# Mutations in a minibinder against CheW

The binder covered a largely hydrophobic surface of the chemotaxis protein CheW from Brevibacillus, formed by several strands, a proline-containing loop and a helix near the C-terminus. The binder's first helix lay across this surface, its second helix covered an adjoining patch, and its N-terminal loop met the target's tail. All structures here were computed rather than measured, so every effect on binding is a prediction.

Target sequence: MELNQDQLGLNQSQSDVEALSYILFTMGNETFGFPLENVLEIVKPMPITKVPKSPEYVEGVINLRGNILAILQIRKMFGLPSIQLTEDSRFIVLKIDGFEAGIVVDGVSEVAKIAPSSIKAAPPVVAGLDGSNLAGIAQEGERLLLMLNLPTIFAQWIQPVASEA

Starting binder sequence: QHLSFFYMLNMALQKITAKLKAKKKELEAQGIEDEELERRLETFYLAAAEEEFALFFEAIANQ

Backbone model:
Amino acid sequence: MELNQDQLGLNQSQSDVEALSYILFTMGNETFGFPLENVLEIVKPMPITKVPKSPEYVEGVINLRGNILAILQIRKMFGLPSIQLTEDSRFIVLKIDGFEAGIVVDGVSEVAKIAPSSIKAAPPVVAGLDGSNLAGIAQEGERLLLMLNLPTIFAQWIQPVASEA
Amino acid sequence: QHLSFFYMLNMALQKITAKLKAKKKELEAQGIEDEELERRLETFYLAAAEEEFALFFEAIANQ
């Protein structure tokens, strides 16, 4: 009698099946990540049109094949200084809650499979950075992965601000 | 009401995108293609962005 896949998997397979794909990228000396499902594409730096008087987190806008997108710098949310773009820099175009935008990263590392259950709560300060915009942290060998909370980050930018009465 | 900078910017970018798509169809209907199409679209894009950002900043200033 052959055992079926469900019977053989009762011990361990559910946790293994729960692993999700995350895009891993660098900013400063740290590795960050978020779910690959939010990624639309990853492109090399291209000409940015400046938006006068924009906040620091707005790098500018790009014309991506006729779609005009904001390019955002999120380094400041983590206390990281601004840097000049390099050949390794990338724009990660993402979608969250109906918005499309790009973020500037220092480089894209890889796609990794990470079980959500292995992502632990982020302390208030992690790796010398403010942890309030992290969904959590994961350890991968010798490397600490800082998982972004995209909804929290974008909520700070997209919510209407009530006028002060 | 006061809207966030990014929210307002995204609305302006959607307007520019729509104008650019309409302009592309217009130029293609005139038989313009390839390198010349891209050149005209870039010129149009820069002008449209300048106009929309001027309106966008006026709206923010009056918010």

Each trial was compared with the parent, meaning the best design up to that point.

## Trial 1: F6→W + F53→D

F6→W + F53→D was predicted to destabilize the complex severely and was not kept. In the parent, F6 on the first helix sat among target Y57, L72, F99, A101, W157 and I158, while F53 on the second covered target V51 and V61. The mutant could not be placed reliably on the target. Tryptophan may have crowded its pocket, or aspartate may have buried a charge against the valines, but neither mutation was tested alone.

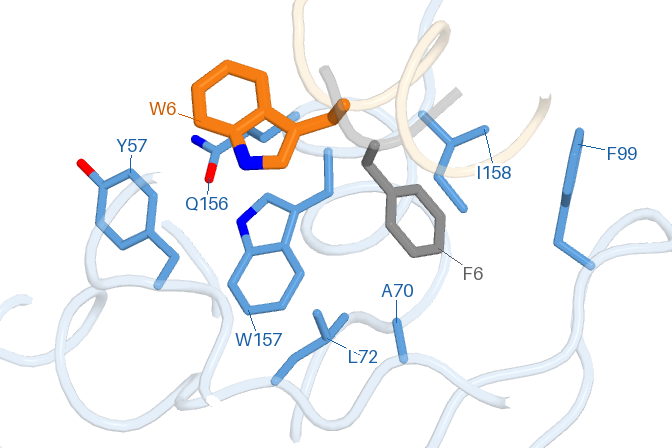
F6→W near target Y57, L72, F99 and W157, with the old side chain in gray, the new one in orange and target residues in blue. The close-ups each come from a single predicted structure, whose polar contacts are dashed; the text goes by what most predictions agree on, which may be fewer bonds.

## Trial 2: L13→F

Predicted binding was greatly reduced by L13→F, and the parent stayed. On the first helix, L13 had rested against target V61, I68, L69 and A70. No dependable bound arrangement emerged with phenylalanine, suggesting that a rigid ring was too bulky where the helix met the target.

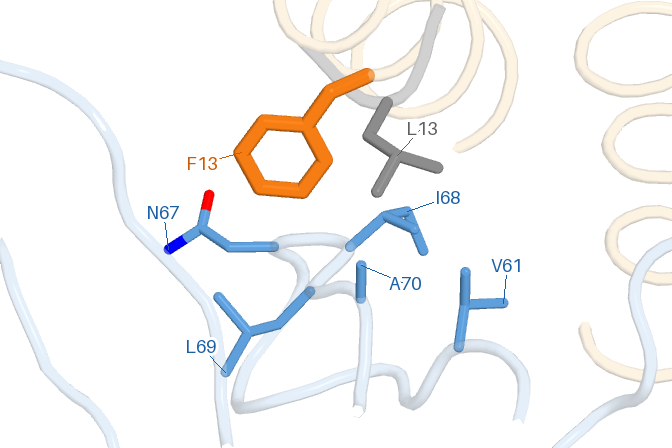
L13→F with target V61, I68, L69 and A70.

## Trial 3: F56→M

The F56→M variant was expected to be a much stronger binder and became the parent. Both side chains at this second-helix position only grazed target V51. Elsewhere, binder Q1 gained contact with target P160, and binder K21 formed a hydrogen bond to target N67. Flexible methionine may have let the binder settle differently, but its own contacts did not explain so large an effect.

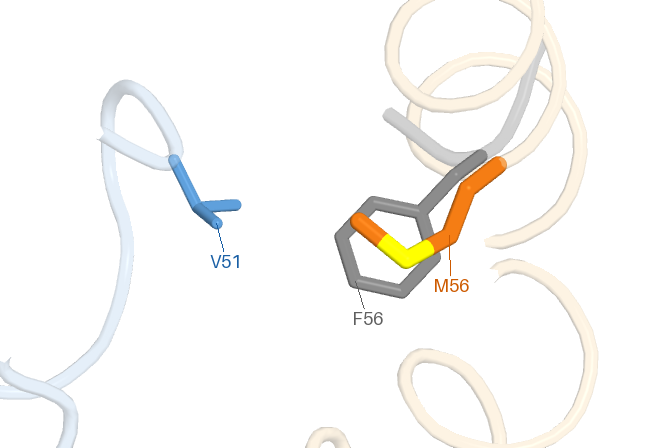
F56→M beside target V51.

## Trial 4: Y7→V

Y7→V was predicted to stabilize the complex and was carried forward. Tyrosine, early in the first helix, had leaned on target F99. Valine kept that contact and also reached target I158, while binder H2 gained a hydrogen bond to target S163. A compact nonpolar side chain perhaps fitted better between the two hydrophobic target residues.

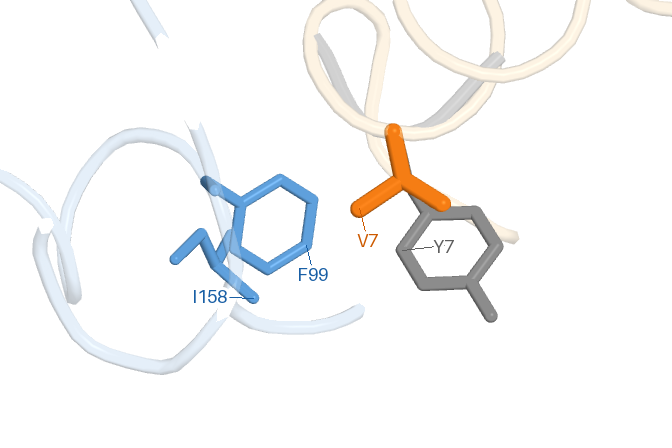
Y7→V with target F99 and I158.

## Trial 5: Q1→F

With Q1→F, predicted binding was essentially unchanged, so the parent was retained. The N-terminal glutamine had touched target P160. Phenylalanine extended along target P160, V161 and A162, with a backbone hydrogen bond to target S163, but the bond between binder K21 and target N67 disappeared. Extra contact between potentially mobile chain ends may have been worth little.

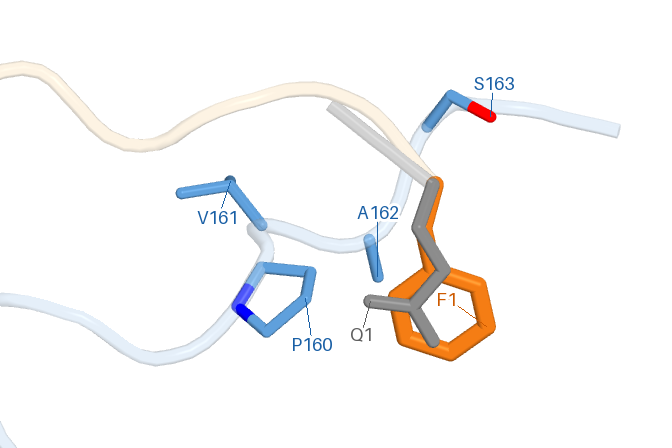
Q1→F alongside target P160, V161, A162 and S163.

## Trial 6: L13→F

L13→F, now in a parent carrying V7 and M56, was again predicted to be highly deleterious and was dropped. Leucine had still contacted target V61, I68, L69 and A70, and the mutant again lacked a trustworthy placement. The intervening mutations had apparently made no room for the ring.

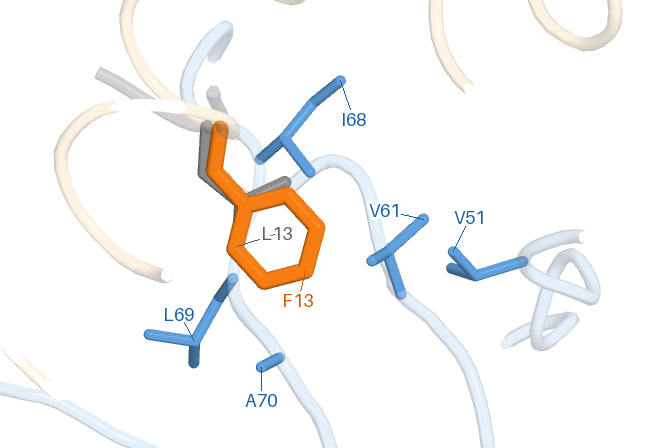
L13→F with target V51, V61, I68, L69 and A70.

## Trial 7: F6→L

F6→L was predicted to be neutral and was not adopted. Leucine kept contact with target L72, F99 and W157 and added target Y57, but gave up target A101, F154 and I158. Binder S4 picked up target I158, while binder V7 and L9 lost target F99 and V58, respectively. The pocket seemed to accept an aliphatic side chain about as well as an aromatic one.

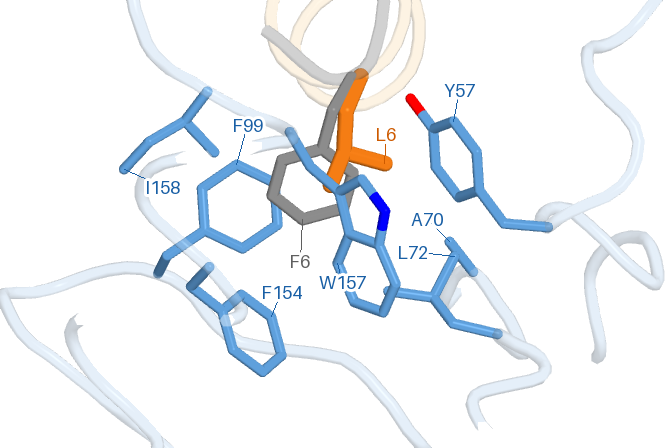
F6→L among target Y57, L72, F99, W157 and I158.

## Trial 8: L13→A + F57→N

Predicted binding improved with L13→A + F57→N, and both mutations entered the parent. Of leucine's target contacts, alanine kept only I68. On the second helix, F57 had lain against target V51, P52 and K53; asparagine stayed against K53 and hydrogen-bonded to the P52 backbone. Binder F5 gained target V51 and K53, binder L9 shifted from target V58 to V61, and binder F6 lost target F154.

Less bulk at position 13 may have eased the helix's fit, and an amide at 57 may have suited the loop's exposed backbone. Neither contribution was isolated.

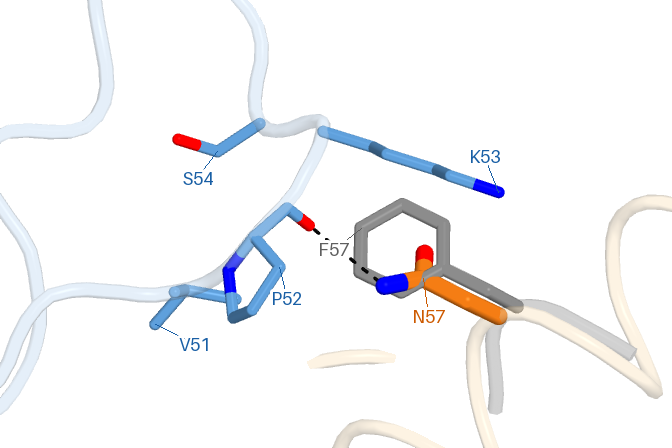
F57→N beside target V51, P52, K53 and S54.

## Trial 9: N10→Q + N57→H

The N10→Q + N57→H variant was expected to bind about as well as the parent, which stayed in place. Glutamine on the first helix preserved contact with target F99 and added a hydrogen bond to the target E100 backbone. Histidine reproduced asparagine's interactions with target P52 and K53. Binder F5 lost target K53 and binder L9 lost target V61. The added bond may simply have replaced one with water.

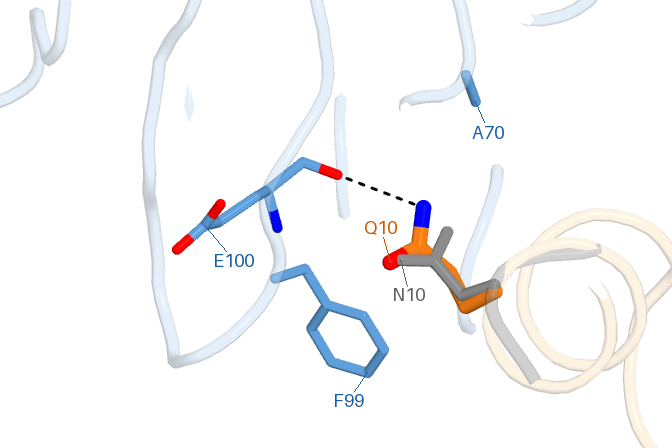
N10→Q with target A70, F99 and E100.

## Trial 10: I16→L

I16→L left predicted binding about the same and was not kept. Either isomer rested on target I68 from the first helix, so hydrophobic character probably mattered more than where the side chain branched.

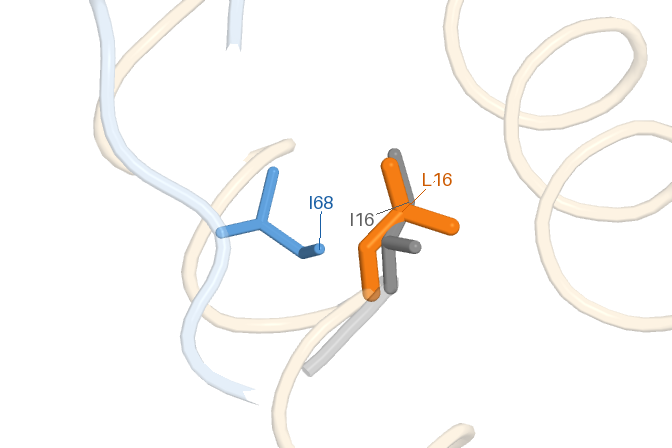
I16→L next to target I68.

## Trial 11: L20→V

L20→V was predicted neither to stabilize nor to destabilize the complex, and leucine remained. The shorter valine drew back from target G66 and I68, leaving only glancing contact, while binder L9 traded target V61 for V58. Close packing this far along the first helix appeared to contribute little.

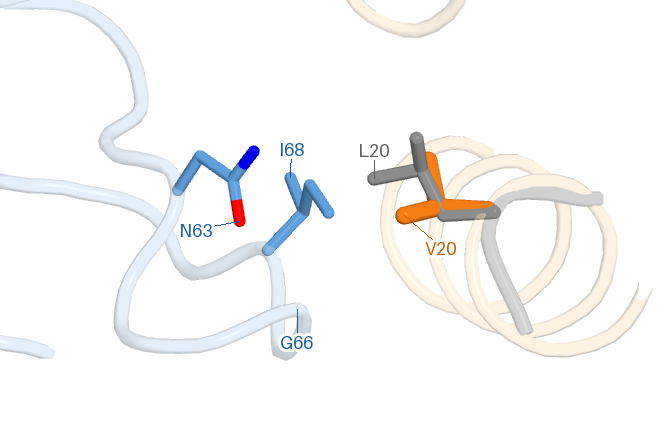
L20→V near target N63, G66 and I68.

## Trial 12: N57→H

On its own, N57→H was predicted to be neutral, and the parent stood. Like asparagine, histidine hydrogen-bonded to the target P52 backbone and touched target K53, although binder F5 lost its contact with that lysine. Both side chains can donate a hydrogen bond, which plausibly made them interchangeable.

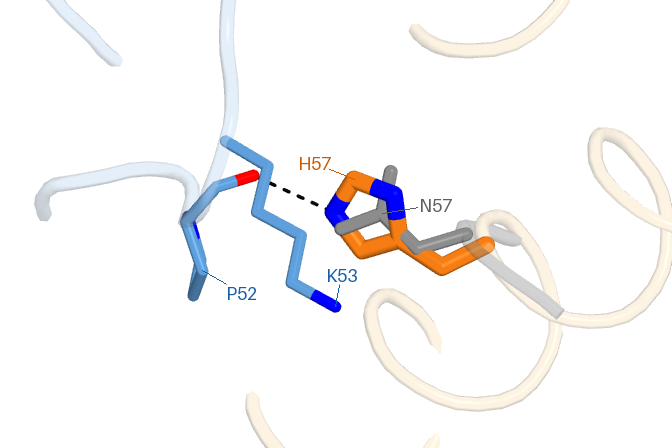
N57→H with target P52 and K53.

## Trial 13: N10→F

Predicted binding was effectively unchanged by N10→F, which was set aside. Asparagine had touched target F99, and the ring touched both F99 and its neighbor E100. The position evidently had room for bulk but was perhaps too exposed to reward it.

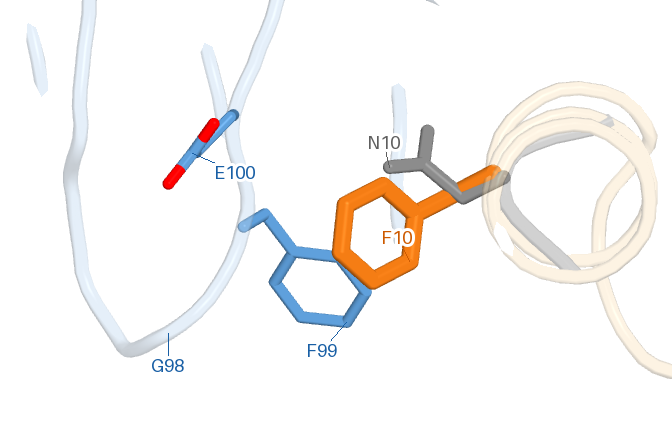
N10→F beside target G98, F99 and E100.

## Trial 14: Q1→I + A13→Y

Q1→I + A13→Y was expected to give a weaker binder and was rejected. Isoleucine touched target P160 as glutamine had. Tyrosine reached beyond target I68 to L69 and A70 and hydrogen-bonded to the target E100 backbone, while binder L9 left target V61 and A70 for V58. Given the L13→F results, crowding at position 13 was the likelier cause, though the pairing left this unproven.

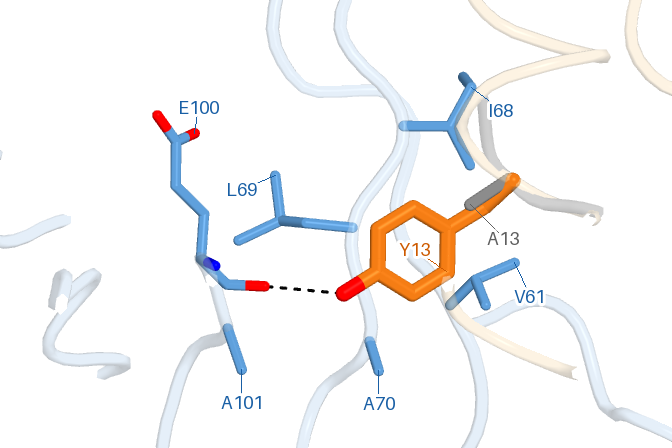
A13→Y among target V61, I68, L69, A70 and E100.

## Trial 15: T17→F

T17→F was predicted to destabilize the complex, so threonine was retained. From the first helix, T17 had hydrogen-bonded to the target I68 backbone. Phenylalanine lost that bond and instead met target G66, which binder L20 no longer touched. The ring probably left a backbone group without its partner while disturbing nearby packing.

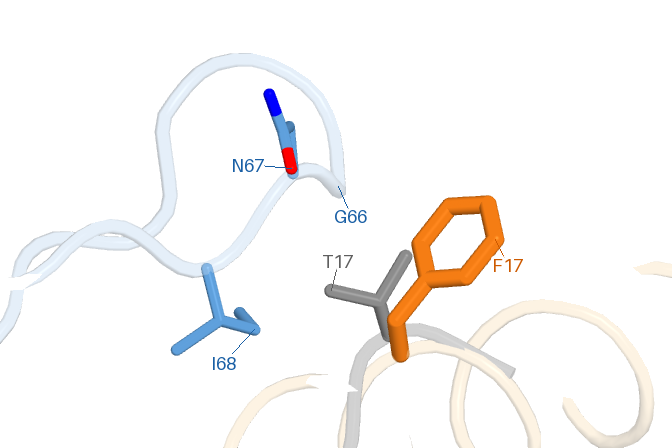
T17→F with target G66, N67 and I68.

## Trial 16: N10→V

A neutral effect was predicted for N10→V, and it was not carried forward. Valine touched target F99 just as asparagine had, and binder L9 gained target V58. Together with the glutamine and phenylalanine variants, this suggested little preference for size or polarity at position 10.

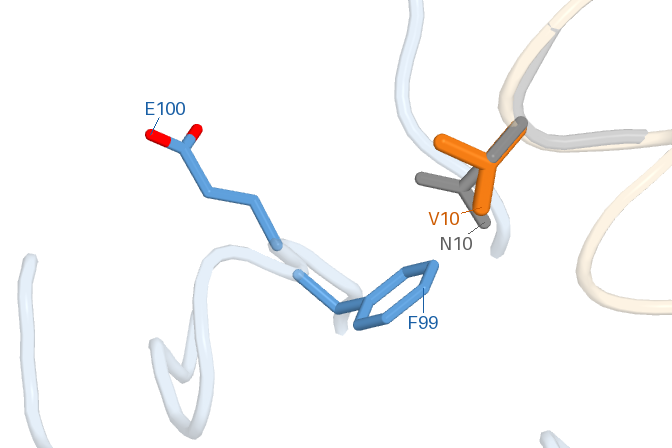
N10→V next to target F99 and E100.

## Trial 17: D34→G

D34→G made no appreciable difference to predicted binding, and the parent was kept. The position lay in the loop between the binder's helices, where neither residue made lasting contact with the target. That separation likely explained why removing the charge mattered so little.

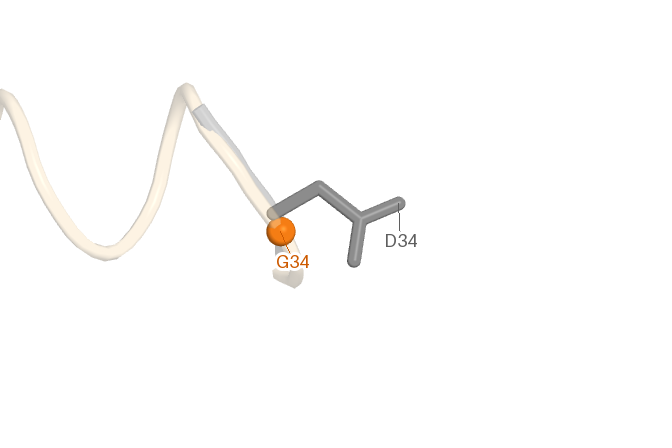
D34→G, with no target residue close enough to be drawn.

## Trial 18: L3→F

The L3→F variant was expected to be neither a stronger nor a weaker binder and was not adopted. Leucine in the N-terminal loop had no persistent target contact, and phenylalanine merely brushed target V161, presumably burying too little surface to help.

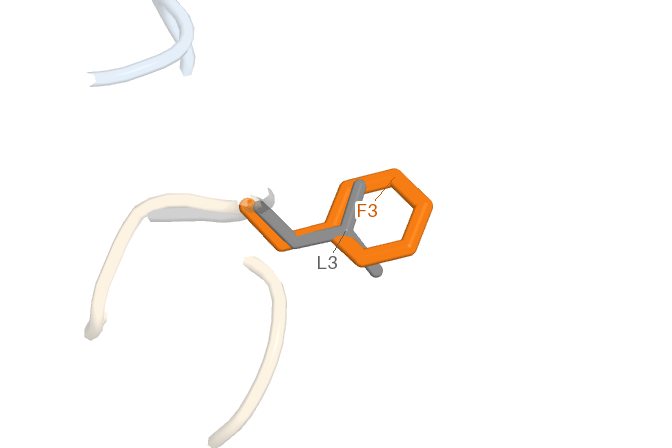
L3→F, with no target residue within drawing range.

## Trial 19: F6→L + N10→Q

F6→L + N10→Q was predicted to be neutral, leaving the parent in place. Leucine exchanged target A101 for Y57 while holding target L72, F99, W157 and I158. Glutamine stayed against target F99, this time without a hydrogen bond to target E100. Binder S4 gained target I158, while binder V7 and L9 lost target F99 and A70, respectively. The outcome matched the tolerance seen earlier at both positions.

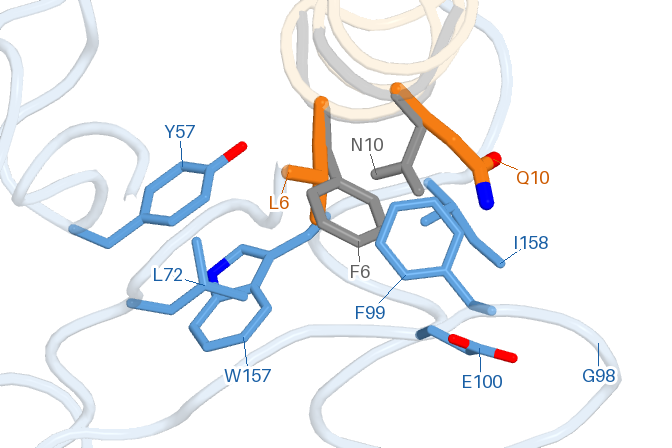
F6→L + N10→Q with target Y57, L72, F99, E100, W157 and I158.

## Y7→V + L13→A + F56→M + F57→N

The best design overall came from trial 8 and carried these four mutations. It was expected to be a much stronger binder than the starting design, and its interface was modeled with confidence.

Final binder sequence: QHLSFFVMLNMAAQKITAKLKAKKKELEAQGIEDEELERRLETFYLAAAEEEFALMNEAIANQ

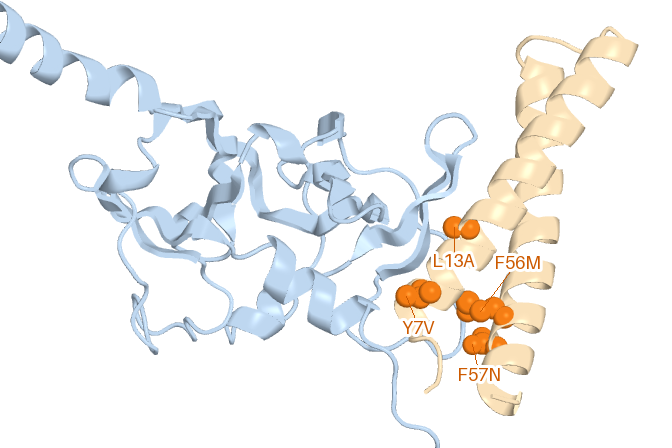
The whole final complex, with the target in pale blue, the binder in pale orange and side chains that differ from the start as orange spheres.

## What the predictions favored

The predictions favored a hydrophobic core bordered by hydrogen bonds. Binder F5, L9 and F53 covered the region around target V51 and V61, although none was varied alone. Phenylalanine or leucine at binder position 6 filled the pocket lined by target L72, F99 and W157. Valine was preferred to tyrosine at 7, either isoleucine or leucine served at 16, and methionine was strongly preferred to phenylalanine at 56 for reasons that remained unclear.

At the border, the models favored threonine at binder position 17 for its bond to the target I68 backbone. They also favored alanine at 13 combined with asparagine or histidine at 57, which bonded to the target P52 backbone. Binder H2, S4, K21 and Y45 supplied further hydrogen bonds but were never mutated.

The changes to avoid were aromatic rings at binder positions 13 and 17 and the combination F6→W + F53→D. Extra contacts at positions 1 and 10 brought no predicted benefit, nor did the mutations tried at 3, 20 and 34.